# Nanobody substitutions against a Maritimibacter phosphatase-like domain

A helical glutamate, modelled with the nanobody's CDR2 gathered around it, stands out among the alanines of this site. The target is the beta-lactamase hydrolase-like protein phosphatase-like domain-containing protein from Maritimibacter, possibly a single domain of it. All structures and binding effects were computed, not measured.

Target sequence: MHMNKLDDKVTVSPQIAVTDVAEIAAQGYTGLMCNRPDGEDPGQPTWAEIEAAAKEAGLKTYFLPVQSRPEAESAAEGFAAAMDENDQLFAYCRSGTRCQLIYQAAKARA

Starting nanobody (VHH): DVQLVESGGGLVQPGGSLRLSCAASGFTFSTYLMSWFRQAPGKEREFIGAILRKSGRTYYAVSEKGRFTISRDNSKNTLYLQMNSLRPEDTAVYYCAARNRVSVRGKGQAEPYWGQGTLVTVSS

Modelled complex:
Amino acid sequence: MHMNKLDDKVTVSPQIAVTDVAEIAAQGYTGLMCNRPDGEDPGQPTWAEIEAAAKEAGLKTYFLPVQSRPEAESAAEGFAAAMDENDQLFAYCRSGTRCQLIYQAAKARA
Amino acid sequence: DVQLVESGGGLVQPGGSLRLSCAASGFTFSTYLMSWFRQAPGKEREFIGAILRKSGRTYYAVSEKGRFTISRDNSKNTLYLQMNSLRPEDTAVYYCAARNRVSVRGKGQAEPYWGQGTLVTVSS
């Protein structure tokens, strides 16, 4: 699992597997954010599958899909709220880039 | 008051087996996600696997699939790791960790509880 810690609270990642969710919870993350729409690639786990595993593992879940980098601002308010609700937030999309842009937009609104 | 105490580590030959235990106290064991990690010299702490609080469902790191088995006994407040077919690359300090569920805003455990670890050395 390749992750990029952006600050003391927020980590971003490429697409995760359903089996990674328990590890995310075990490491101390409190929230799991998906910024990726379903159906972008063959074999992509659906949000429903990831969400079910996350809830079973005791994580708060957030689904704020963003289709492209120029649309990152559309999720900024929701991402900021998730940051306020969590001590440790893990966000993923396809490569992590959309998540990072959304994070930057969320930080700018503070 | 929370304590996690690992035991069962030691020296074992390649191909051998060990069963690690983690005795837990100071919290309601059956309501926690329990997990095993390990840390080899000079490396970052590595996730081995977890067992969920209610279902007892287990998840393992891909690299450990098939050789290690996690179980828990809620009546004894004890987590177990059965390790088979041990290799020199399994040499590490093994840690158990405990995590409660995340509560609604501000009421959950922020970081896992960690044990002190037990050393496993696999060498001929």

Numbering is sequential along each chain, and residues belong to the nanobody unless assigned to the target.

In the starting model, Ser55 and Arg57 engaged that glutamate, target Glu56. Leu33 of CDR1 and the framework residues Phe37 and Phe47 surrounded target Ala26 on another helix, while CDR3 lay across the target loops carrying Gly28, Gly58 and Asp87. Each design was built on the current lead, initially the starting nanobody, and compared with it.

## Leu33Thr and Val102Tyr

Leu33Thr with Val102Tyr gave a much poorer predicted binder. Leu33 had rested against target Ala26 and Ala57. In CDR3, Val102 had contacted target Thr30, Gly58 and Lys60, sharing a backbone hydrogen bond with the glycine. The variant could not be placed reliably on the target, and neither substitution could be singled out.

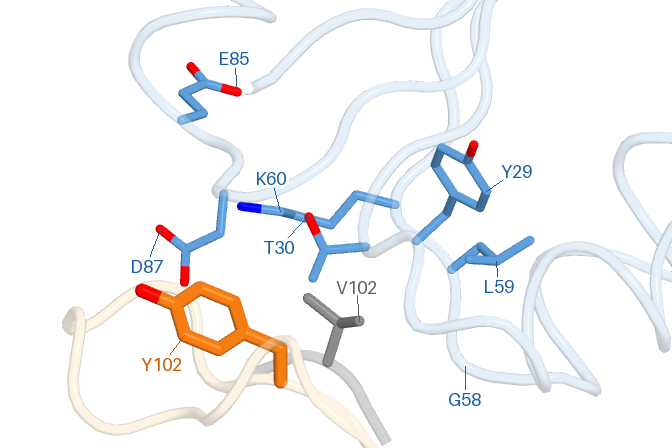
Val102Tyr, with the old side chain gray, the new one orange, and target residues including Thr30, Gly58 and Lys60 blue. Dashes in these pictures mark polar contacts in a single prediction; the description keeps to bonds found in a majority of the models.

## Leu33Ile

Leu33Ile alone was predicted to be strongly deleterious. No dependable pose showed what became of the contacts with target Ala26 and Ala57. Isoleucine matches leucine in size but, like threonine, branches at the beta carbon, so bulk next to the backbone may fit badly here.

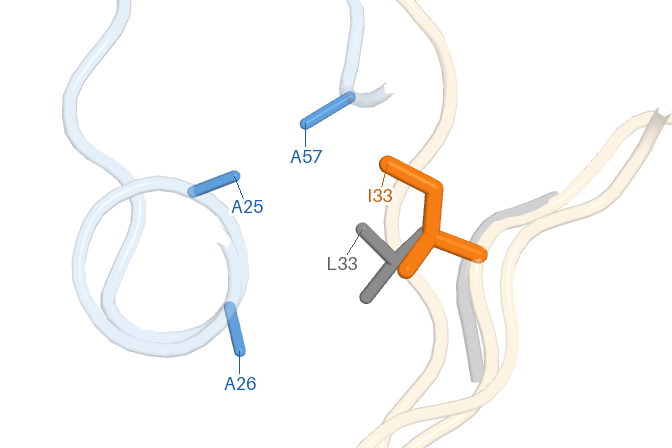
Leu33Ile beside target Ala25, Ala26 and Ala57.

## Arg57Tyr and Ala110Arg

With Arg57Tyr and Ala110Arg, predicted binding was far weaker. Arg57 had formed a salt bridge with target Glu56, and Ala110 in CDR3 had touched target Asp87. Losing the charge pair or crowding the alanine's space could explain the result, but the new pose was too uncertain to tell.

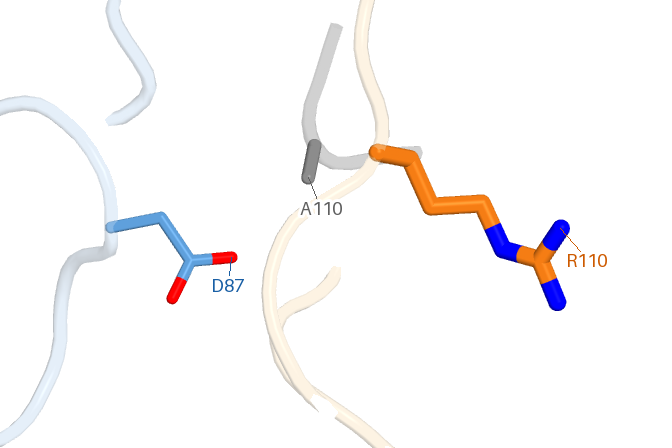
Ala110Arg beside target Asp87.

## Ser35Phe

Ser35Phe greatly reduced predicted binding. This CDR1 serine had only grazed target Ala26, and the variant had no trustworthy pose. An aromatic ring probably needed more room than the position offered. The starting nanobody remained the current lead.

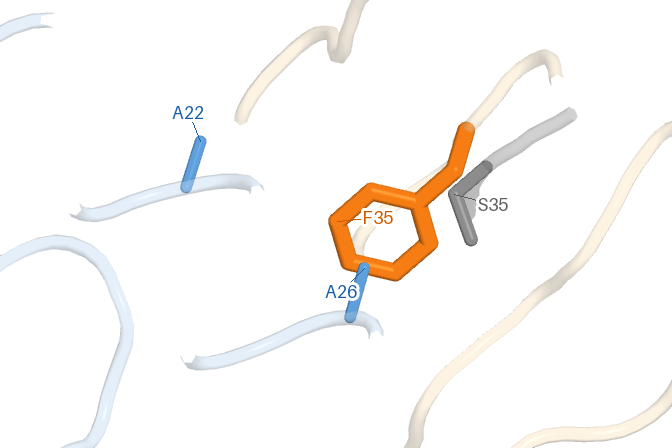
Ser35Phe with target Ala22 and Ala26.

## Pro112Ile

Pro112Ile was predicted to be beneficial and gave the new current lead. The CDR3 proline had lain against target Gln27 and Gly28, whereas isoleucine kept only the glycine contact. Arg99 also shifted its packing from target Gly28 to Ala25. These contacts do not explain the gain, though removing proline's backbone constraint may have helped the loop settle.

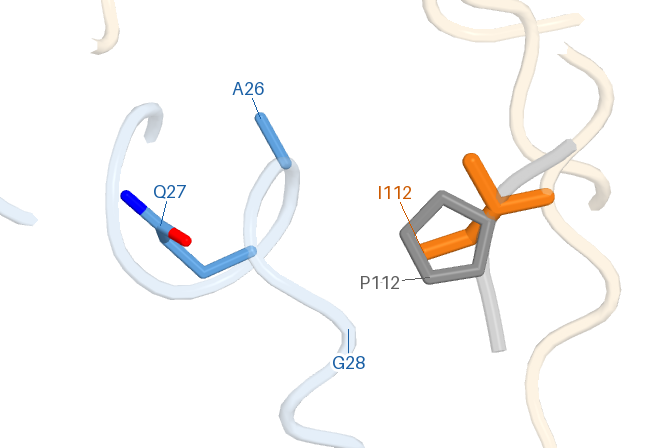
Pro112Ile near target Ala26, Gln27 and Gly28.

## Leu33Phe

Leu33Phe left predicted binding about unchanged and was not kept. The ring lay along target Ala22, Ala25 and Ala26, giving up leucine's contact with target Ala57, while Val102 lost touch with target Thr30. Phenylalanine, like leucine, is unbranched at the beta carbon, which suggests that shape mattered more than size.

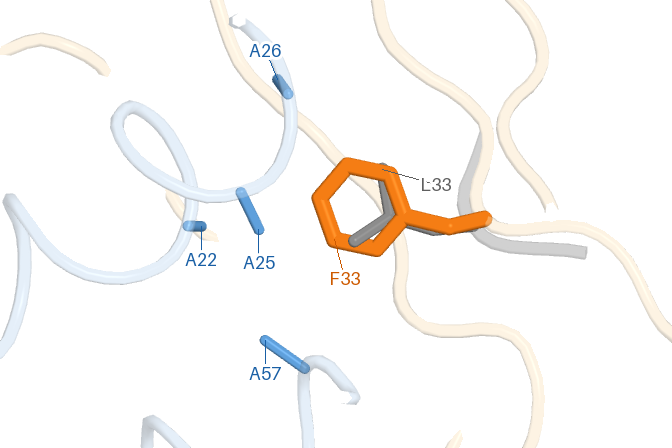
Leu33Phe among target Ala22, Ala25, Ala26 and Ala57.

## Leu33Tyr and Ala50Leu

The combination of Leu33Tyr and Ala50Leu was predicted to be neutral. Tyr33 left target Ala26 and hydrogen-bonded to the target backbone at Glu56 and Gly58. In CDR2, Leu50 reached target Ala26, where alanine had merely brushed target Ala22. Tyr59 gained a hydrogen bond to target Glu56 as Ser55 lost its own. Gains and losses apparently balanced, and the current lead stood.

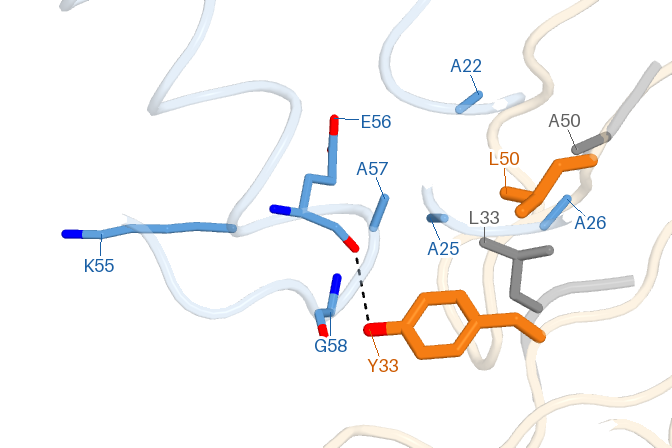
Leu33Tyr and Ala50Leu with target Ala22, Ala26, Glu56 and Gly58.

## Arg101Asn

Arg101Asn produced a better predicted binder and was carried forward. Both side chains contacted target Gly58 from CDR3, but asparagine added a hydrogen bond to its backbone. Elsewhere, Lys107 gained contact with target Asn86 and Val102 lost contact with target Thr30. A short amide may suit this nearby backbone better than a long, flexible arginine.

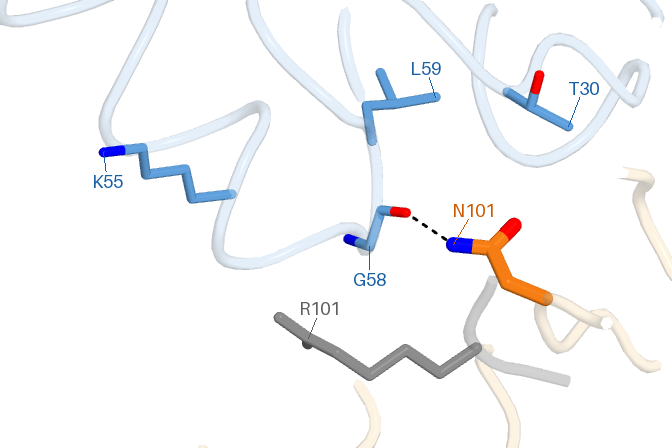
Arg101Asn near target Thr30, Gly58 and Leu59.

## Tyr59His and Arg99Met

After Tyr59His and Arg99Met, predicted binding was essentially unchanged, and neither was retained. His59 in CDR2 kept tyrosine's contact with target Ala22 but not with target Thr19. Met99 leaned on target Gly28, without arginine's hydrogen bonds to the target backbone at Ala25 and Tyr29. A new bond from Asn101 to the backbone of target Thr30 may have compensated.

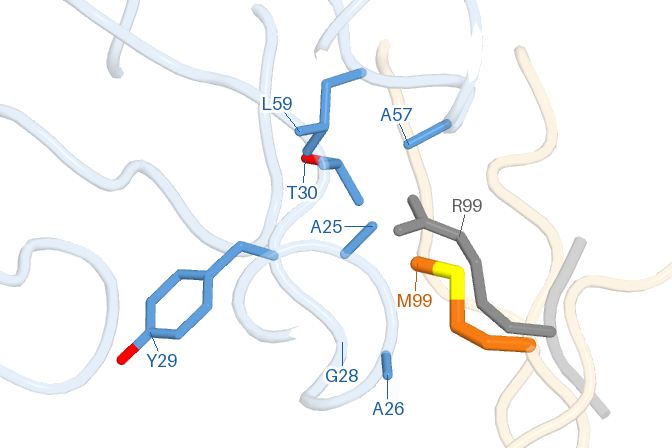
Arg99Met with target Ala25, Gly28, Tyr29 and Thr30.

## Lys107Arg

Lys107Arg was predicted to be neutral, so lysine stayed. It had lain along target Glu85, Asn86 and Asp87. Arginine made a salt bridge with that aspartate and hydrogen bonds to the target backbone at Asp84 and Asn86, with no evident benefit. Both side chains put a positive charge near target Lys9.

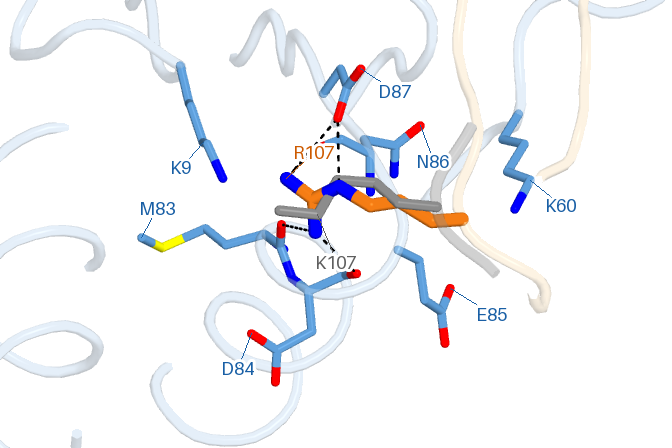
Lys107Arg with target Lys9, Asp84, Asn86 and Asp87.

## Arg99Val and Gly108Asn

Arg99Val with Gly108Asn improved predicted binding, and this design became the current lead. Val99 gave up arginine's bonds to the target backbone and scarcely reached the surface. Asn108 kept glycine's backbone hydrogen bonds with target Glu85 and Asp87, added bonds to target Thr30, Glu85 and Asn86, and contacted target Lys60. Asn101 also bonded to the backbone of target Thr30. The richer polar network is a plausible cause, but neither substitution was tested alone.

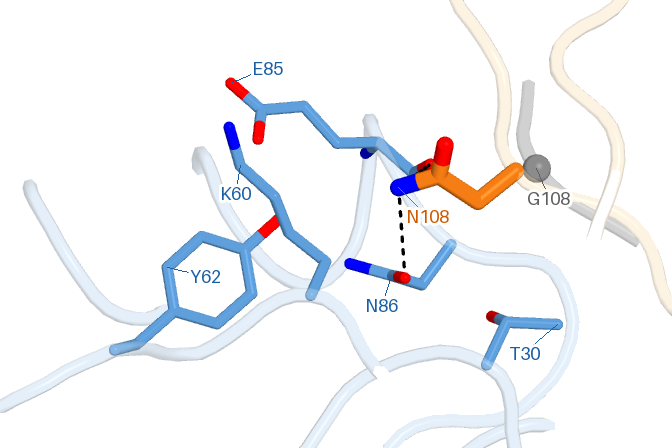
Gly108Asn with target Thr30, Lys60, Glu85 and Asn86.

## Ile112Val

With Ile112Val, predicted binding stayed about the same, and isoleucine was kept. By now Ile112 only skimmed target Ala26, Gln27 and Gly28, and valine skimmed just the glycine. Val99 gained contact with target Ala26, while Asn101 lost its hold on target Thr30. The tolerance suggests that close packing at position 112 contributed little.

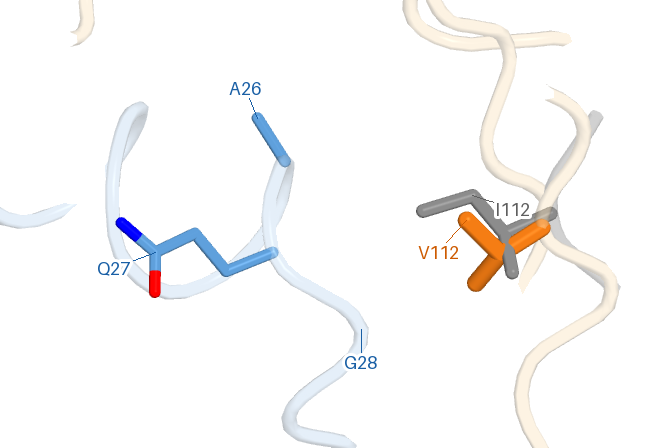
Ile112Val near target Ala26, Gln27 and Gly28.

## Ser55Thr

Ser55Thr was predicted to be neutral and was not adopted. Threonine preserved serine's hydrogen bond to target Glu56 and added some packing against it. Both residues offer a hydroxyl to the carboxylate, and the extra methyl group seemed to matter little.

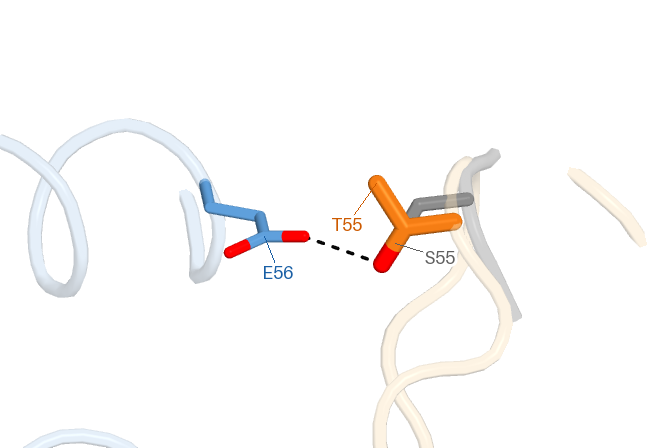
Ser55Thr beside target Glu56.

## Ala50Ser and Lys107Ala

Ala50Ser with Lys107Ala made a poorer predicted binder, and both were dropped. Ser50, like alanine, was only marginally in touch with the target. Ala107 lost the packing against target Asn86 and Asp87, along with the salt bridge that lysine made to that aspartate in the current lead. This loss is a likely cause, although a cost from the more polar residue at position 50 cannot be excluded.

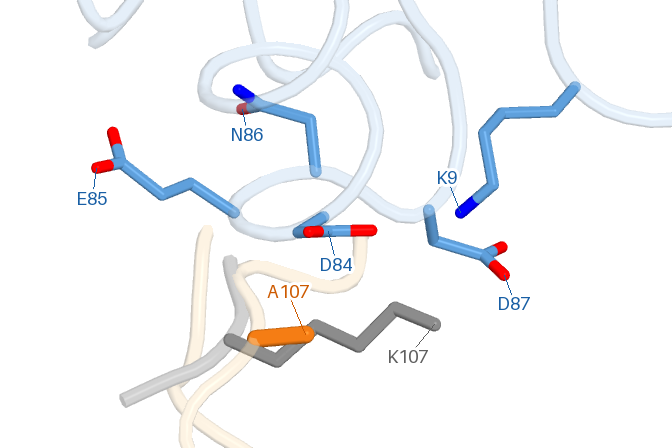
Lys107Ala with target Lys9, Glu85, Asn86 and Asp87.

## Ser55Arg

Ser55Arg left predicted binding effectively unchanged, and serine stayed. The hydrogen bond to target Glu56 disappeared, and arginine found no lasting partner on the target. That bond therefore appeared dispensable, perhaps because Arg57 already paired with the glutamate.

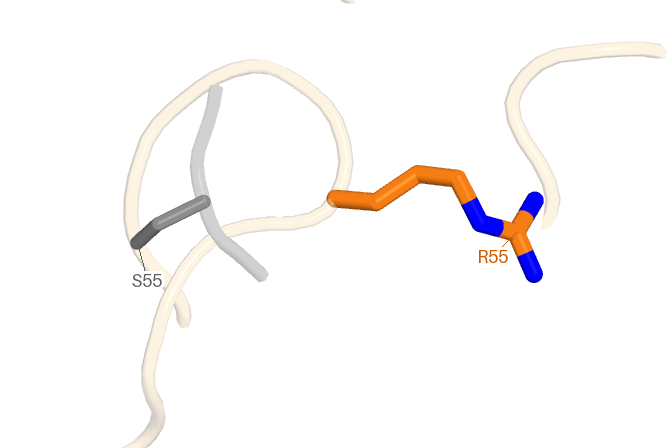
Ser55Arg, with the old binder superimposed on the new pose and no target residue near enough to draw.

## Leu52Val and Asn108Gly

Together, Leu52Val and Asn108Gly were predicted to be neutral and were not kept. The shorter Val52 in CDR2 still touched target Glu56 but no longer target Ala57. Gly108 retained only the backbone hydrogen bonds with target Glu85 and Asp87. Unless valine offset a loss, asparagine's extra contacts were worth little, which cautions against crediting Asn108 alone for the earlier gain.

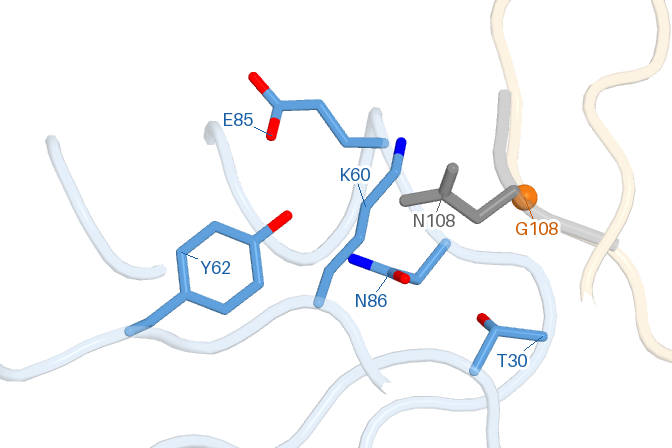
Asn108Gly with target Thr30, Lys60, Glu85 and Asn86.

## Val99Asn and Asn108Tyr

With Val99Asn and Asn108Tyr, predicted binding was much the same, and the current lead stood. Asn99 hydrogen-bonded to the backbone of target Ala25, which valine had hardly reached. Tyr108 lay against target Thr30, Lys60 and Glu85. It lost asparagine's additional hydrogen bonds but kept the backbone pairing with target Glu85 and Asp87, which may be why such different side chains were tolerated.

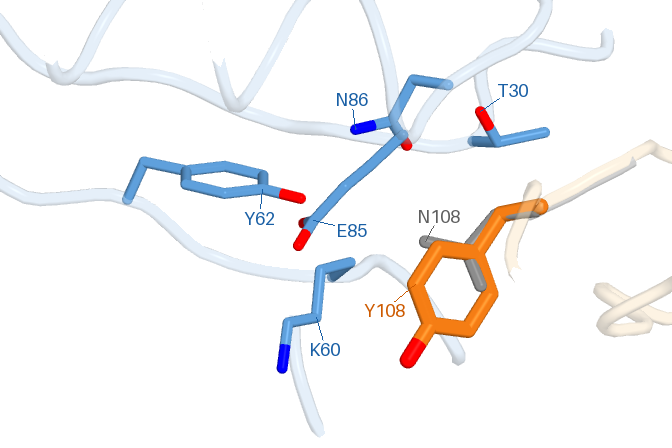
Asn108Tyr with target Thr30, Lys60, Tyr62 and Glu85.

## The final design and what the target wants

The best design overall came from adding Arg99Val and Gly108Asn to Pro112Ile and Arg101Asn. All of these lay in CDR3, and predicted binding was far stronger than at the start, with a confidently modelled interface.

Final sequence: DVQLVESGGGLVQPGGSLRLSCAASGFTFSTYLMSWFRQAPGKEREFIGAILRKSGRTYYAVSEKGRFTISRDNSKNTLYLQMNSLRPEDTAVYYCAAVNNVSVRGKNQAEIYWGQGTLVTVSS

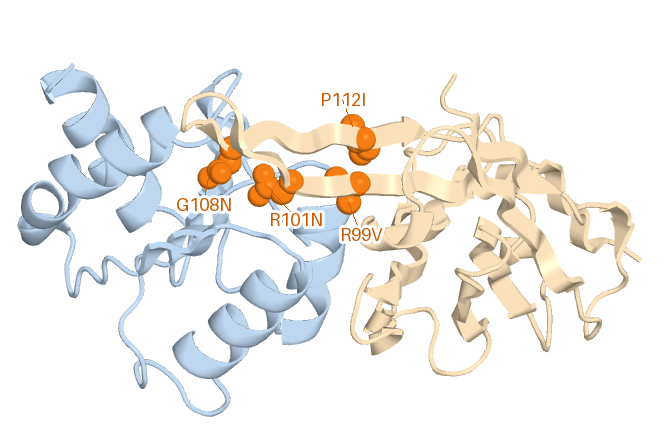
The whole final complex, with the target pale blue, the binder pale orange and side chains that differ from the start as orange spheres.

The predictions favor a hydrophobic cover for the target's helical alanines. Leu33, Phe37 and Phe47 surrounded target Ala26, Leu52 met target Ala57, and Tyr59 met target Ala22, although the phenylalanines were never varied. Position 33 accepted leucine or an aromatic residue. Positive side chains at 57 and 107 complemented target Glu56 and Asp87, though each charge was removed only alongside another substitution.

Along the target's loops, the predictions favor a short amide at 101 to bond with the backbone, and isoleucine or valine at 112 in place of proline. Position 108 paired through its backbone with target Glu85 and Asp87 whichever residue was tried, and positions 55 and 99 were also permissive.

The predictions argue against beta-branching at 33, a bulky ring at 35, and the combinations of Arg57Tyr with Ala110Arg and Ala50Ser with Lys107Ala. Extra contacts alone were no guarantee of stronger predicted binding.